The target is an Smr domain-containing protein from a Planctomycetota bacterium.

Target sequence: MDEQRDPSQAGRKIDLHGLRPEQALRRLFGALQTARVRGWTEVVVITGRGWGNDTGVAVLRGVVEAWLREEQARLVGVKSFSRQSHGGALDVCLRGRGEAERT

Starting minibinder sequence: QSFFSFLSNEEARRELKGLDDELFRLAMRIFEDGDDSEATRARYREVLRRFFELIDEIGDEEAVKVFEQ

In silico complex, binder last:
Amino acid sequence: MDEQRDPSQAGRKIDLHGLRPEQALRRLFGALQTARVRGWTEVVVITGRGWGNDTGVAVLRGVVEAWLREEQARLVGVKSFSRQSHGGALDVCLRGRGEAERT
Amino acid sequence: QSFFSFLSNEEARRELKGLDDELFRLAMRIFEDGDDSEATRARYREVLRRFFELIDEIGDEEAVKVFEQ
Repeated sequence: MDEQRDPSQAGRKIDLHGLRPEQALRRLFGALQTARVRGWTEVVVITGRGWGNDTGVAVLRGVVEAWLREEQARLVGVKSFSRQSHGGALDVCLRGRGEAERT
Repeated sequence: QSFFSFLSNEEARRELKGLDDELFRLAMRIFEDGDDSEATRARYREVLRRFFELIDEIGDEEAVKVFEQ
């Protein structure tokens, strides 16, 4: 079981494991909007470790990371992301609600 | 008062859902279609401004119900 950030201050975990990529991106988008409304500056996105050799999990992780890297993610407030050391989740940093896109 | 101040909570959530759907479509236009033009980004920002204006009117608790359905 992964060690989570401080539970009392933890941002929302966004669980995308097992979803097809299109479903995952829709859920990701909604969860990021919730995070912006709530004013959270960090969220954890769970894509799964691939249960060994699960190709579907690798595809899902790749699509989610590609989405987070591109310009539309910046428009929704994503500042950066990094993989957690276990590989099954991403730490995503967000602009706060009062911080518009970078000038 | 904002243009949205006369809506019931149900009407406001419906309007917010429409704005959120438009934001998602624009985001996917950028991601899937490669349309990262200034016009698309400007439209996204315009819709986003209205999105947050409505959230300011109805409050965070009502707003998040739209995204977690």

All structures and binding effects described here were computed, not measured.

## Variant 1: F52D

Binder F52, in helix 3, lay against target R36 and R97. The edit F52D was predicted to strengthen binding greatly, and this variant became the running best. D52 formed a salt bridge with R36, and a carboxylate probably suited this basic patch better than phenylalanine had. Elsewhere, binder R41 and R45 gained salt bridges to target E71, while binder D60 lost its bridge to R97.

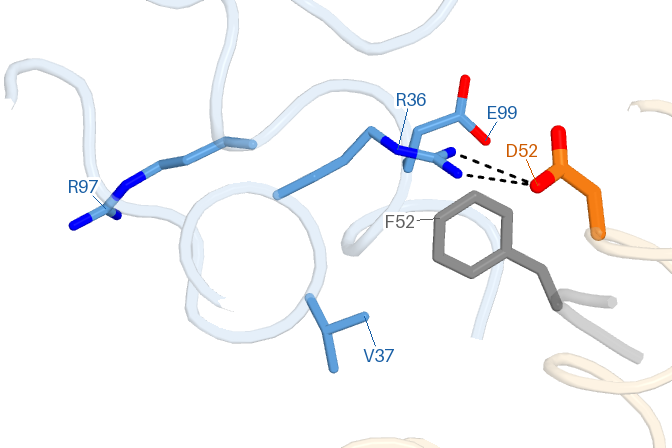
F52D near target R36, V37 and R97, with the old side chain in gray, the new one in orange and target residues in blue. The close-ups each come from a single predicted structure, whose polar contacts are dashed; the description keeps to bonds found in a majority of the models.

## Variant 2: E68L

In helix 4, binder E68 only grazed target T34 and R38. E68L left predicted binding about the same and was not kept. Leucine found no lasting contact, suggesting that this position was peripheral.

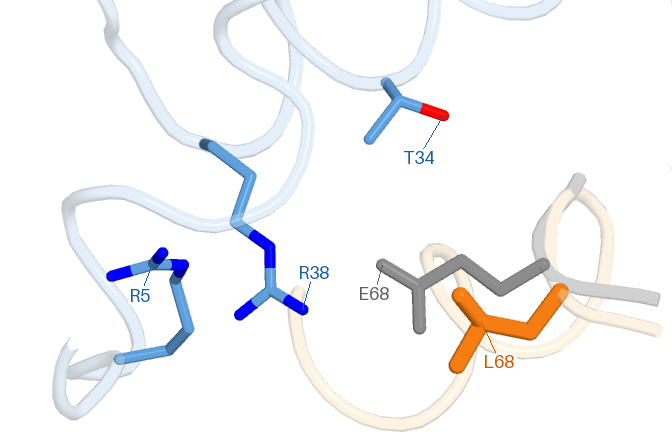
E68L with target R5, T34 and R38.

## Variant 3: F24N/R25E/A27N/Y44F

In binder helix 2, F24 rested on target L25, R26 and F29, R25 had no stable partner, and A27 touched target Q72. In helix 3, Y44 met target Q72 and L75 and hydrogen-bonded to the Q72 backbone.

F24N/R25E/A27N/Y44F was predicted to strengthen binding, and all four edits were carried forward. N24 hydrogen-bonded to the backbone of target R26, while E25 paired with its charge. N27 lay against target F29 and W67 and hydrogen-bonded to W67 and Q72. F44 gave up the backbone bond but reached F29. Better polar pairing around a hydrophobic patch may explain the gain, though no edit could be credited individually.

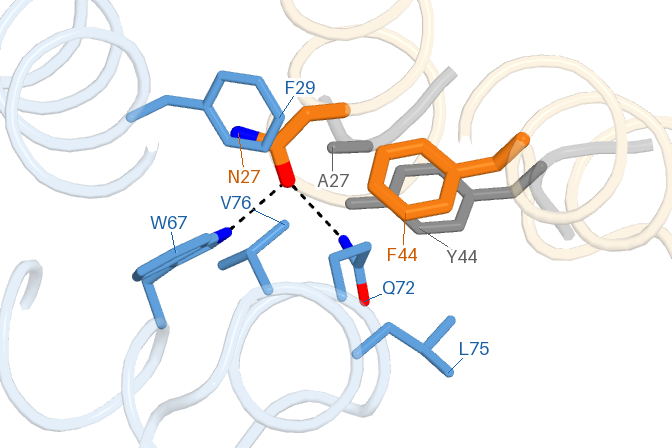
Y44F and A27N with target F29, W67, Q72, L75 and V76.

## Variant 4: R41W/E68L

Binder R41, in helix 3, formed salt bridges with target E70 and E71 and a hydrogen bond with Q72. Binder E68 now paired with target R38. With R41W/E68L, predicted binding hardly moved, and the running best stood. W41 leaned on E71 and Q72, while L68 had no steady partner. The lost bridges may have been worth little, as is common for charges exposed to water.

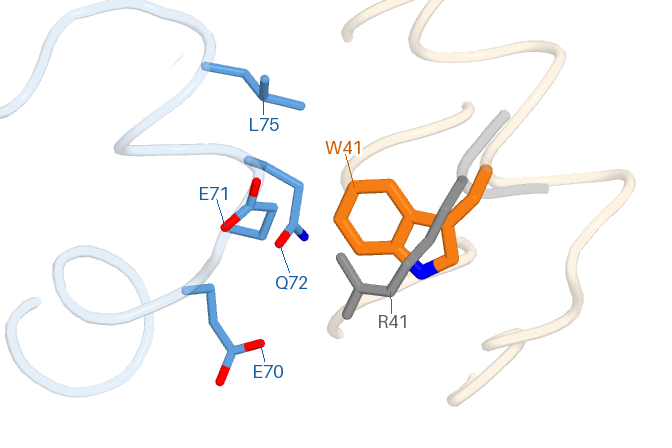
R41W with target E70, E71, Q72 and L75.

## Variant 5: D20N

Binder D20, in helix 2, hydrogen-bonded to target Q33. D20N made no clear difference to predicted binding and was dropped. Asparagine kept the bond and packed against Q33, so the charge seemed unnecessary.

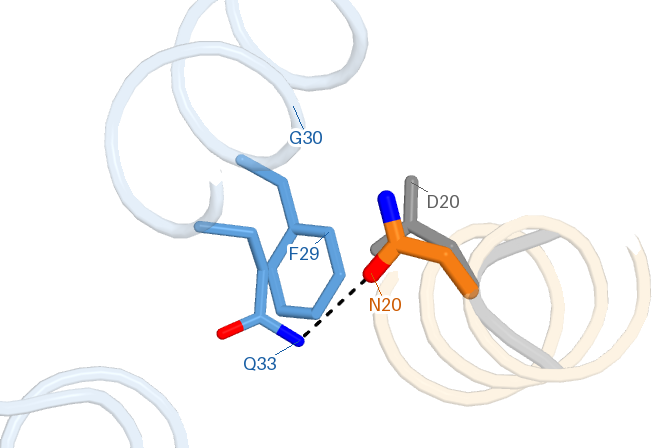
D20N with target F29, G30 and Q33.

## Variant 6: F44Y/V64I

Binder F44 sat against target F29, Q72 and L75, and V64, in helix 4, against target V37 and R38. F44Y/V64I was predicted to weaken binding and was discarded. Both residues kept their neighbours, and Y44 even regained the hydrogen bond to the Q72 backbone, so the contacts did not explain the loss. Burying a hydroxyl or fitting an extra methyl group might have been costly.

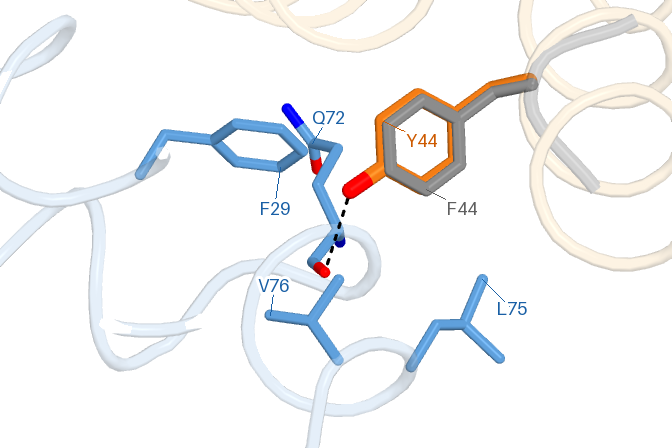
F44Y with target F29, Q72, L75 and V76.

## Variant 7: F44D/R45K/A63K/E68P

Beside binder F44 and its patch of target F29, Q72 and L75, R45 paired with target E71 and touched L75. In helix 4, A63 skimmed target V37, and E68 bridged to target R38.

F44D/R45K/A63K/E68P was predicted to weaken binding severely and was set aside. The binder could not be placed reliably, so new contacts were unknown. Aspartate on a hydrophobic patch was a plausible cause, and proline could also have disturbed the end of helix 4.

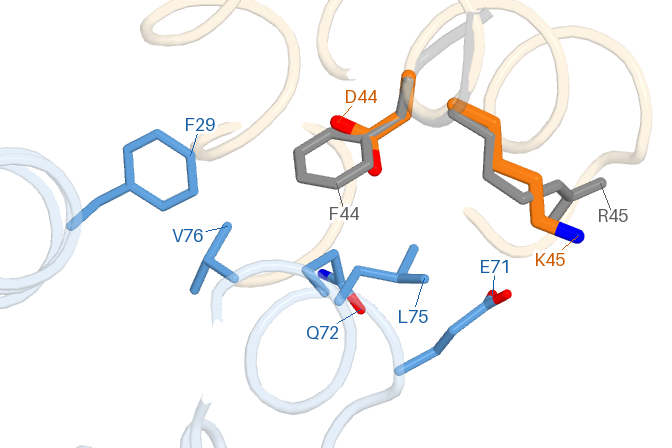
F44D and R45K, laid onto the earlier design's pose, with target F29, E71, Q72, L75 and V76.

## Variant 8: I55V/F67L

Binder I55, in helix 3, touched target R97, and F67, in helix 4, lay on target Q33 and T34. Predicted binding strengthened with I55V/F67L, which became the running best.

V55 reached target V37 as well as R97, whereas L67 only brushed Q33, T34 and V37. Binder D60 gained contact with V37 and E68 with T34, while D20 lost its bond to Q33. The smaller side chains may have let the binder settle more closely here, but their separate effects were unknown.

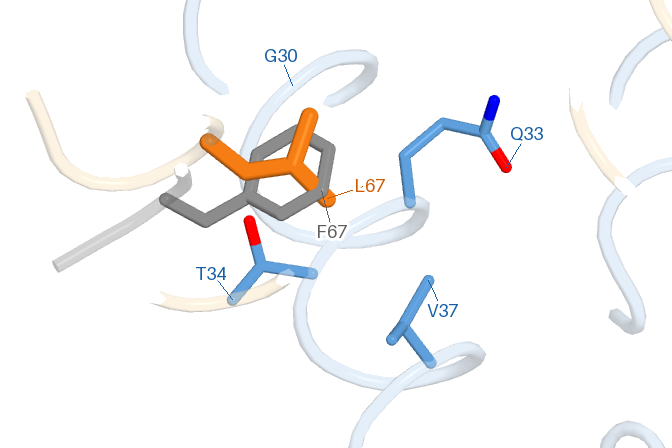
F67L with target G30, Q33, T34 and V37.

## Variant 9: E32Q/R45Y/V55M/D60E

Binder E32 touched target L25, and R45 engaged target E71 and L75. V55 and D60 both met target V37, with V55 also touching R97. The predicted effect of E32Q/R45Y/V55M/D60E on binding was negligible, and it was not adopted. Q32, Y45 and M55 kept contact with L25, L75 and V37, respectively. A new salt bridge from E60 to R97 may have offset the lost one to E71.

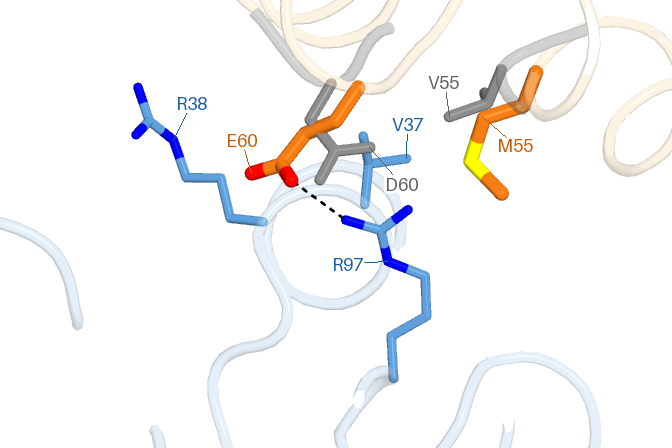
D60E and V55M with target V37, R38 and R97.

## Variant 10: L48W/D52Q

In helix 3, binder L48 nestled against target L75 and V76, while D52 paired with target R36. L48W/D52Q was predicted to weaken binding sharply, leaving the running best in place.

W48 spread onto target Q33 and R36 and hydrogen-bonded to the L75 backbone. Q52 held R36 by a hydrogen bond instead of a salt bridge. Meanwhile, binder N24, N27 and I30 lost contacts with target R26, F29 and Q72, respectively. The bulky indole may have shifted helix 2 out of place, although the lost charge could also have contributed.

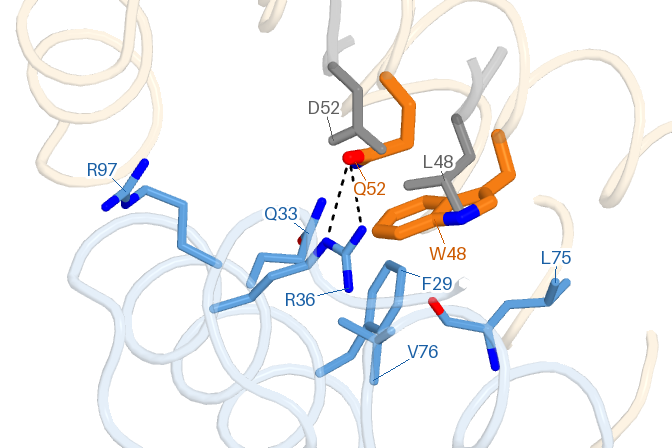
L48W and D52Q with target F29, Q33, R36, L75, V76 and R97.

## Variant 11: N24Q/R41L/D52W/D60K

Binder N24 bonded to the target R26 backbone, R41 engaged target E70, E71 and Q72, D52 bridged to target R36, and D60 touched target V37. N24Q/R41L/D52W/D60K was predicted to bind about as well as the running best and was not retained.

Q24 preserved the backbone bond, L41 touched E71, W52 covered target R36, V37 and R97, and K60 lay along V37 and R38. An acid at position 52 was thus not indispensable in this combination, perhaps because broader packing compensated.

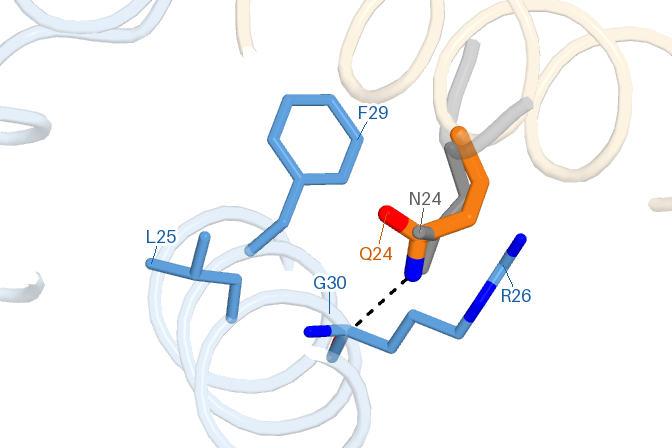
N24Q with target L25, R26, F29 and G30.

## Variant 12: L23W/N27L/M28Q/F31I

Along binder helix 2, L23 touched target F29, and N27 hydrogen-bonded to target W67 and Q72. M28 covered target E22, L25 and R26, while F31 lay among target L25, A66, W67 and E70.

A large weakening of binding was predicted for L23W/N27L/M28Q/F31I, and it was discarded. W23 added contact with target Q33, but L27 could not make the hydrogen bonds, Q28 scarcely reached R26, and I31 met only E22 and L25. Binder N24 and E25 also lost their hold on R26. The loss probably reflected poorer fit along much of the helix.

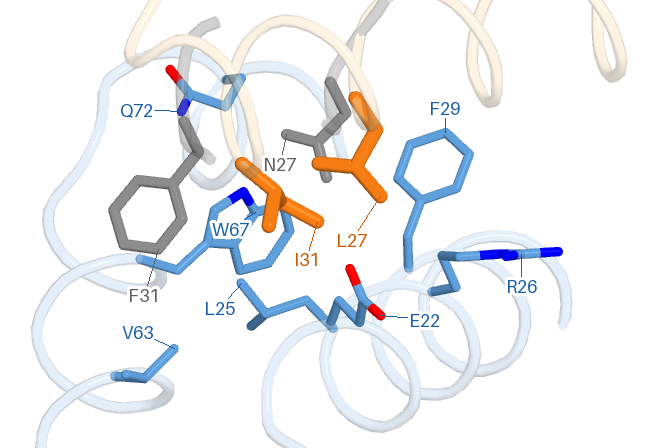
N27L and F31I with target E22, L25, R26, F29, V63, W67 and Q72.

## Variant 13: D52E

Binder D52 formed a salt bridge with target R36. Predicted binding was essentially unchanged by D52E, so aspartate stayed. The longer glutamate bridged to both R36 and R97, while binder D60 slipped off target V37. Either acid seemed to suit this site.

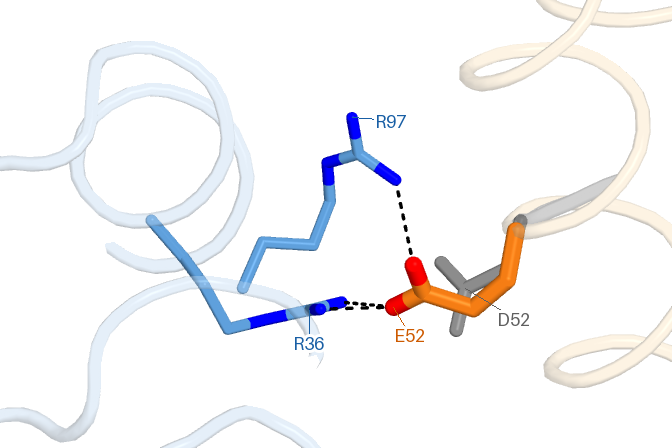
D52E with target R36 and R97.

## Variant 14: R50L

Binder R50, in helix 3, had no lasting contact with the target. R50L was predicted to have little effect on binding and was not kept. Leucine found no partner either, presumably because the position lay outside the interface.

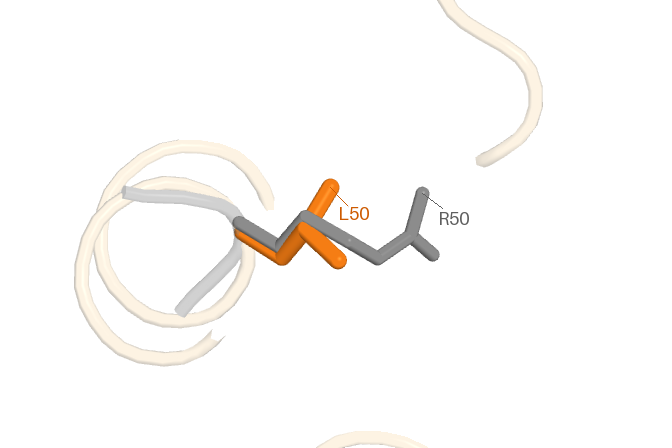
R50L, with no target residue close enough to be drawn.

## Variant 15: F6A/D20N

Binder F6, in helix 1, made no steady target contact, and D20 now only brushed target F29 and Q33. F6A/D20N left predicted binding much as it was, and neither edit was retained. A6 likewise had no partner. N20 restored the hydrogen bond to Q33, which apparently added little.

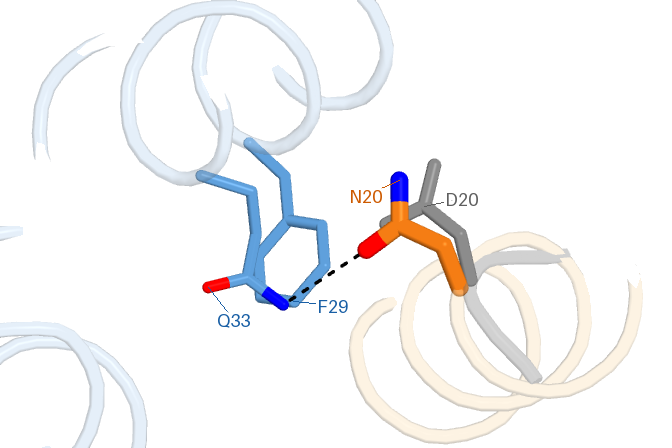
D20N with target F29 and Q33.

## Variant 16: E25R/L48K

Binder E25 paired with target R26, and L48 rested on target L75 and V76. No appreciable change in binding was predicted for E25R/L48K, and the running best remained. R25 had no stable partner, and binder N24 lost contact with R26. K48 still packed on L75 and V76 and added a hydrogen bond to target Q33. Its flexible hydrocarbon stem probably stood in for leucine.

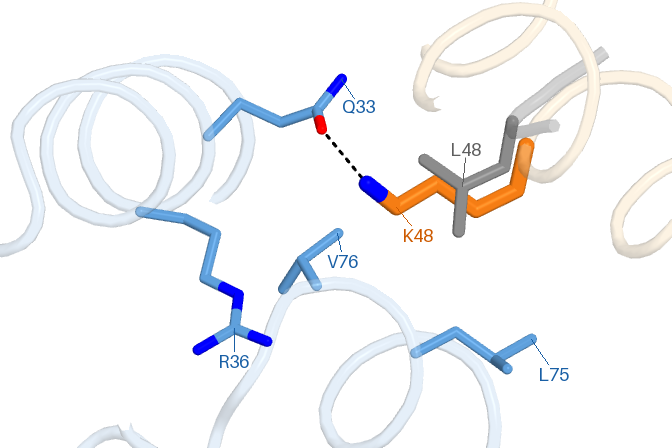
L48K with target Q33, R36, L75 and V76.

## Variant 17: F3P/I30M/R41L/V64A

Binder F3, in helix 1, had no steady partner, and I30, in helix 2, touched target Q72. R41 engaged target E70, E71 and Q72, while V64 met target V37 and R38. Predicted binding stayed level with F3P/I30M/R41L/V64A, which was not adopted. P3 made no lasting contact, M30 kept Q72, L41 kept only E71, and A64 only R38. The salt bridges of R41 again appeared dispensable.

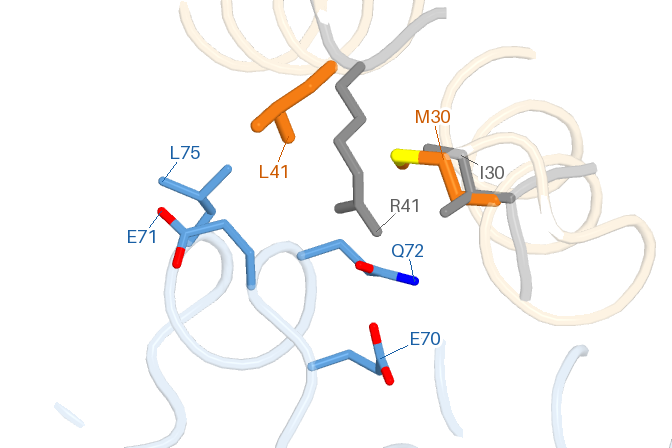
R41L and I30M with target E70, E71, Q72 and L75.

## Variant 18: I30M

Binder I30 lay against target Q72. On its own, I30M was predicted to leave binding about the same, and it was not kept. Methionine made the same contact, suggesting that either hydrophobic shape fitted, although binder R41 lost its links to target E70 and Q72.

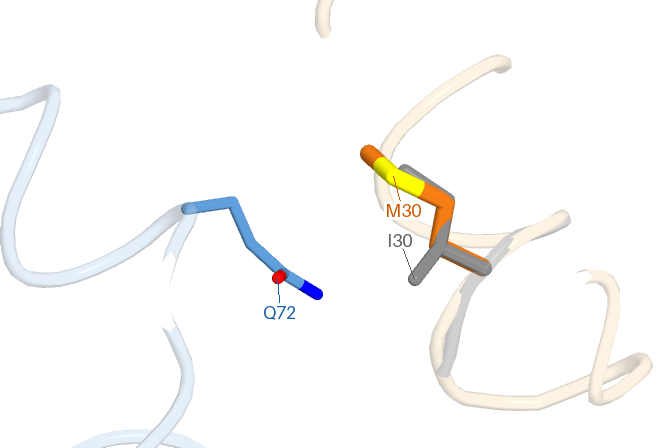
I30M with target Q72.

## The overall best

Variant 8 was the overall best, carrying F24N/R25E/A27N/Y44F/F52D/I55V/F67L. Its interface was modelled with confidence, and it was predicted to bind far more strongly than the starting design.

Final sequence: QSFFSFLSNEEARRELKGLDDELNELNMRIFEDGDDSEATRARFREVLRRFDELVDEIGDEEAVKVLEQ

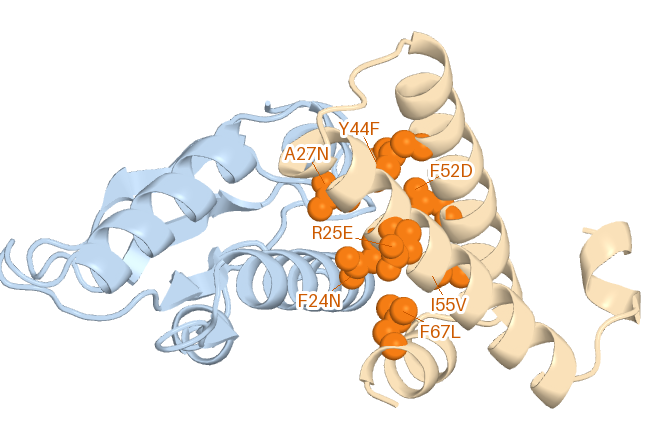
The whole final complex, with the target in pale blue, the binder in pale orange and side chains that differ from the start as orange spheres.

## What this target wants from a binder

The predictions favored a hydrophobic face on binder helices 2 and 3: L23 and F44 against target F29, M28 and F31 around target L25, and leucine or a similarly slender chain at 48 against target L75 and V76. Within this face they favored asparagine at 27, bonding to target W67 and Q72, and an amide at 24 for the target R26 backbone. Near target Q33, T34 and V37, the smaller V55 and L67 were preferred as a pair. Most of these preferences came from combined edits.

The clearest individual preference was for aspartate or glutamate over phenylalanine at binder position 52, facing target R36 and R97. Salt bridges from binder positions 25, 41, 45 and 68 appeared more negotiable, and edits at 20 and 50 brought no predicted gain.

The predictions argued against combinations that put aspartate or tyrosine at 44, placed tryptophan at 48, or removed N27, M28 and F31 together. Extra contacts did not reliably help, and the predictions favored keeping helix 2 and its neighbouring hydrophobic residues well seated.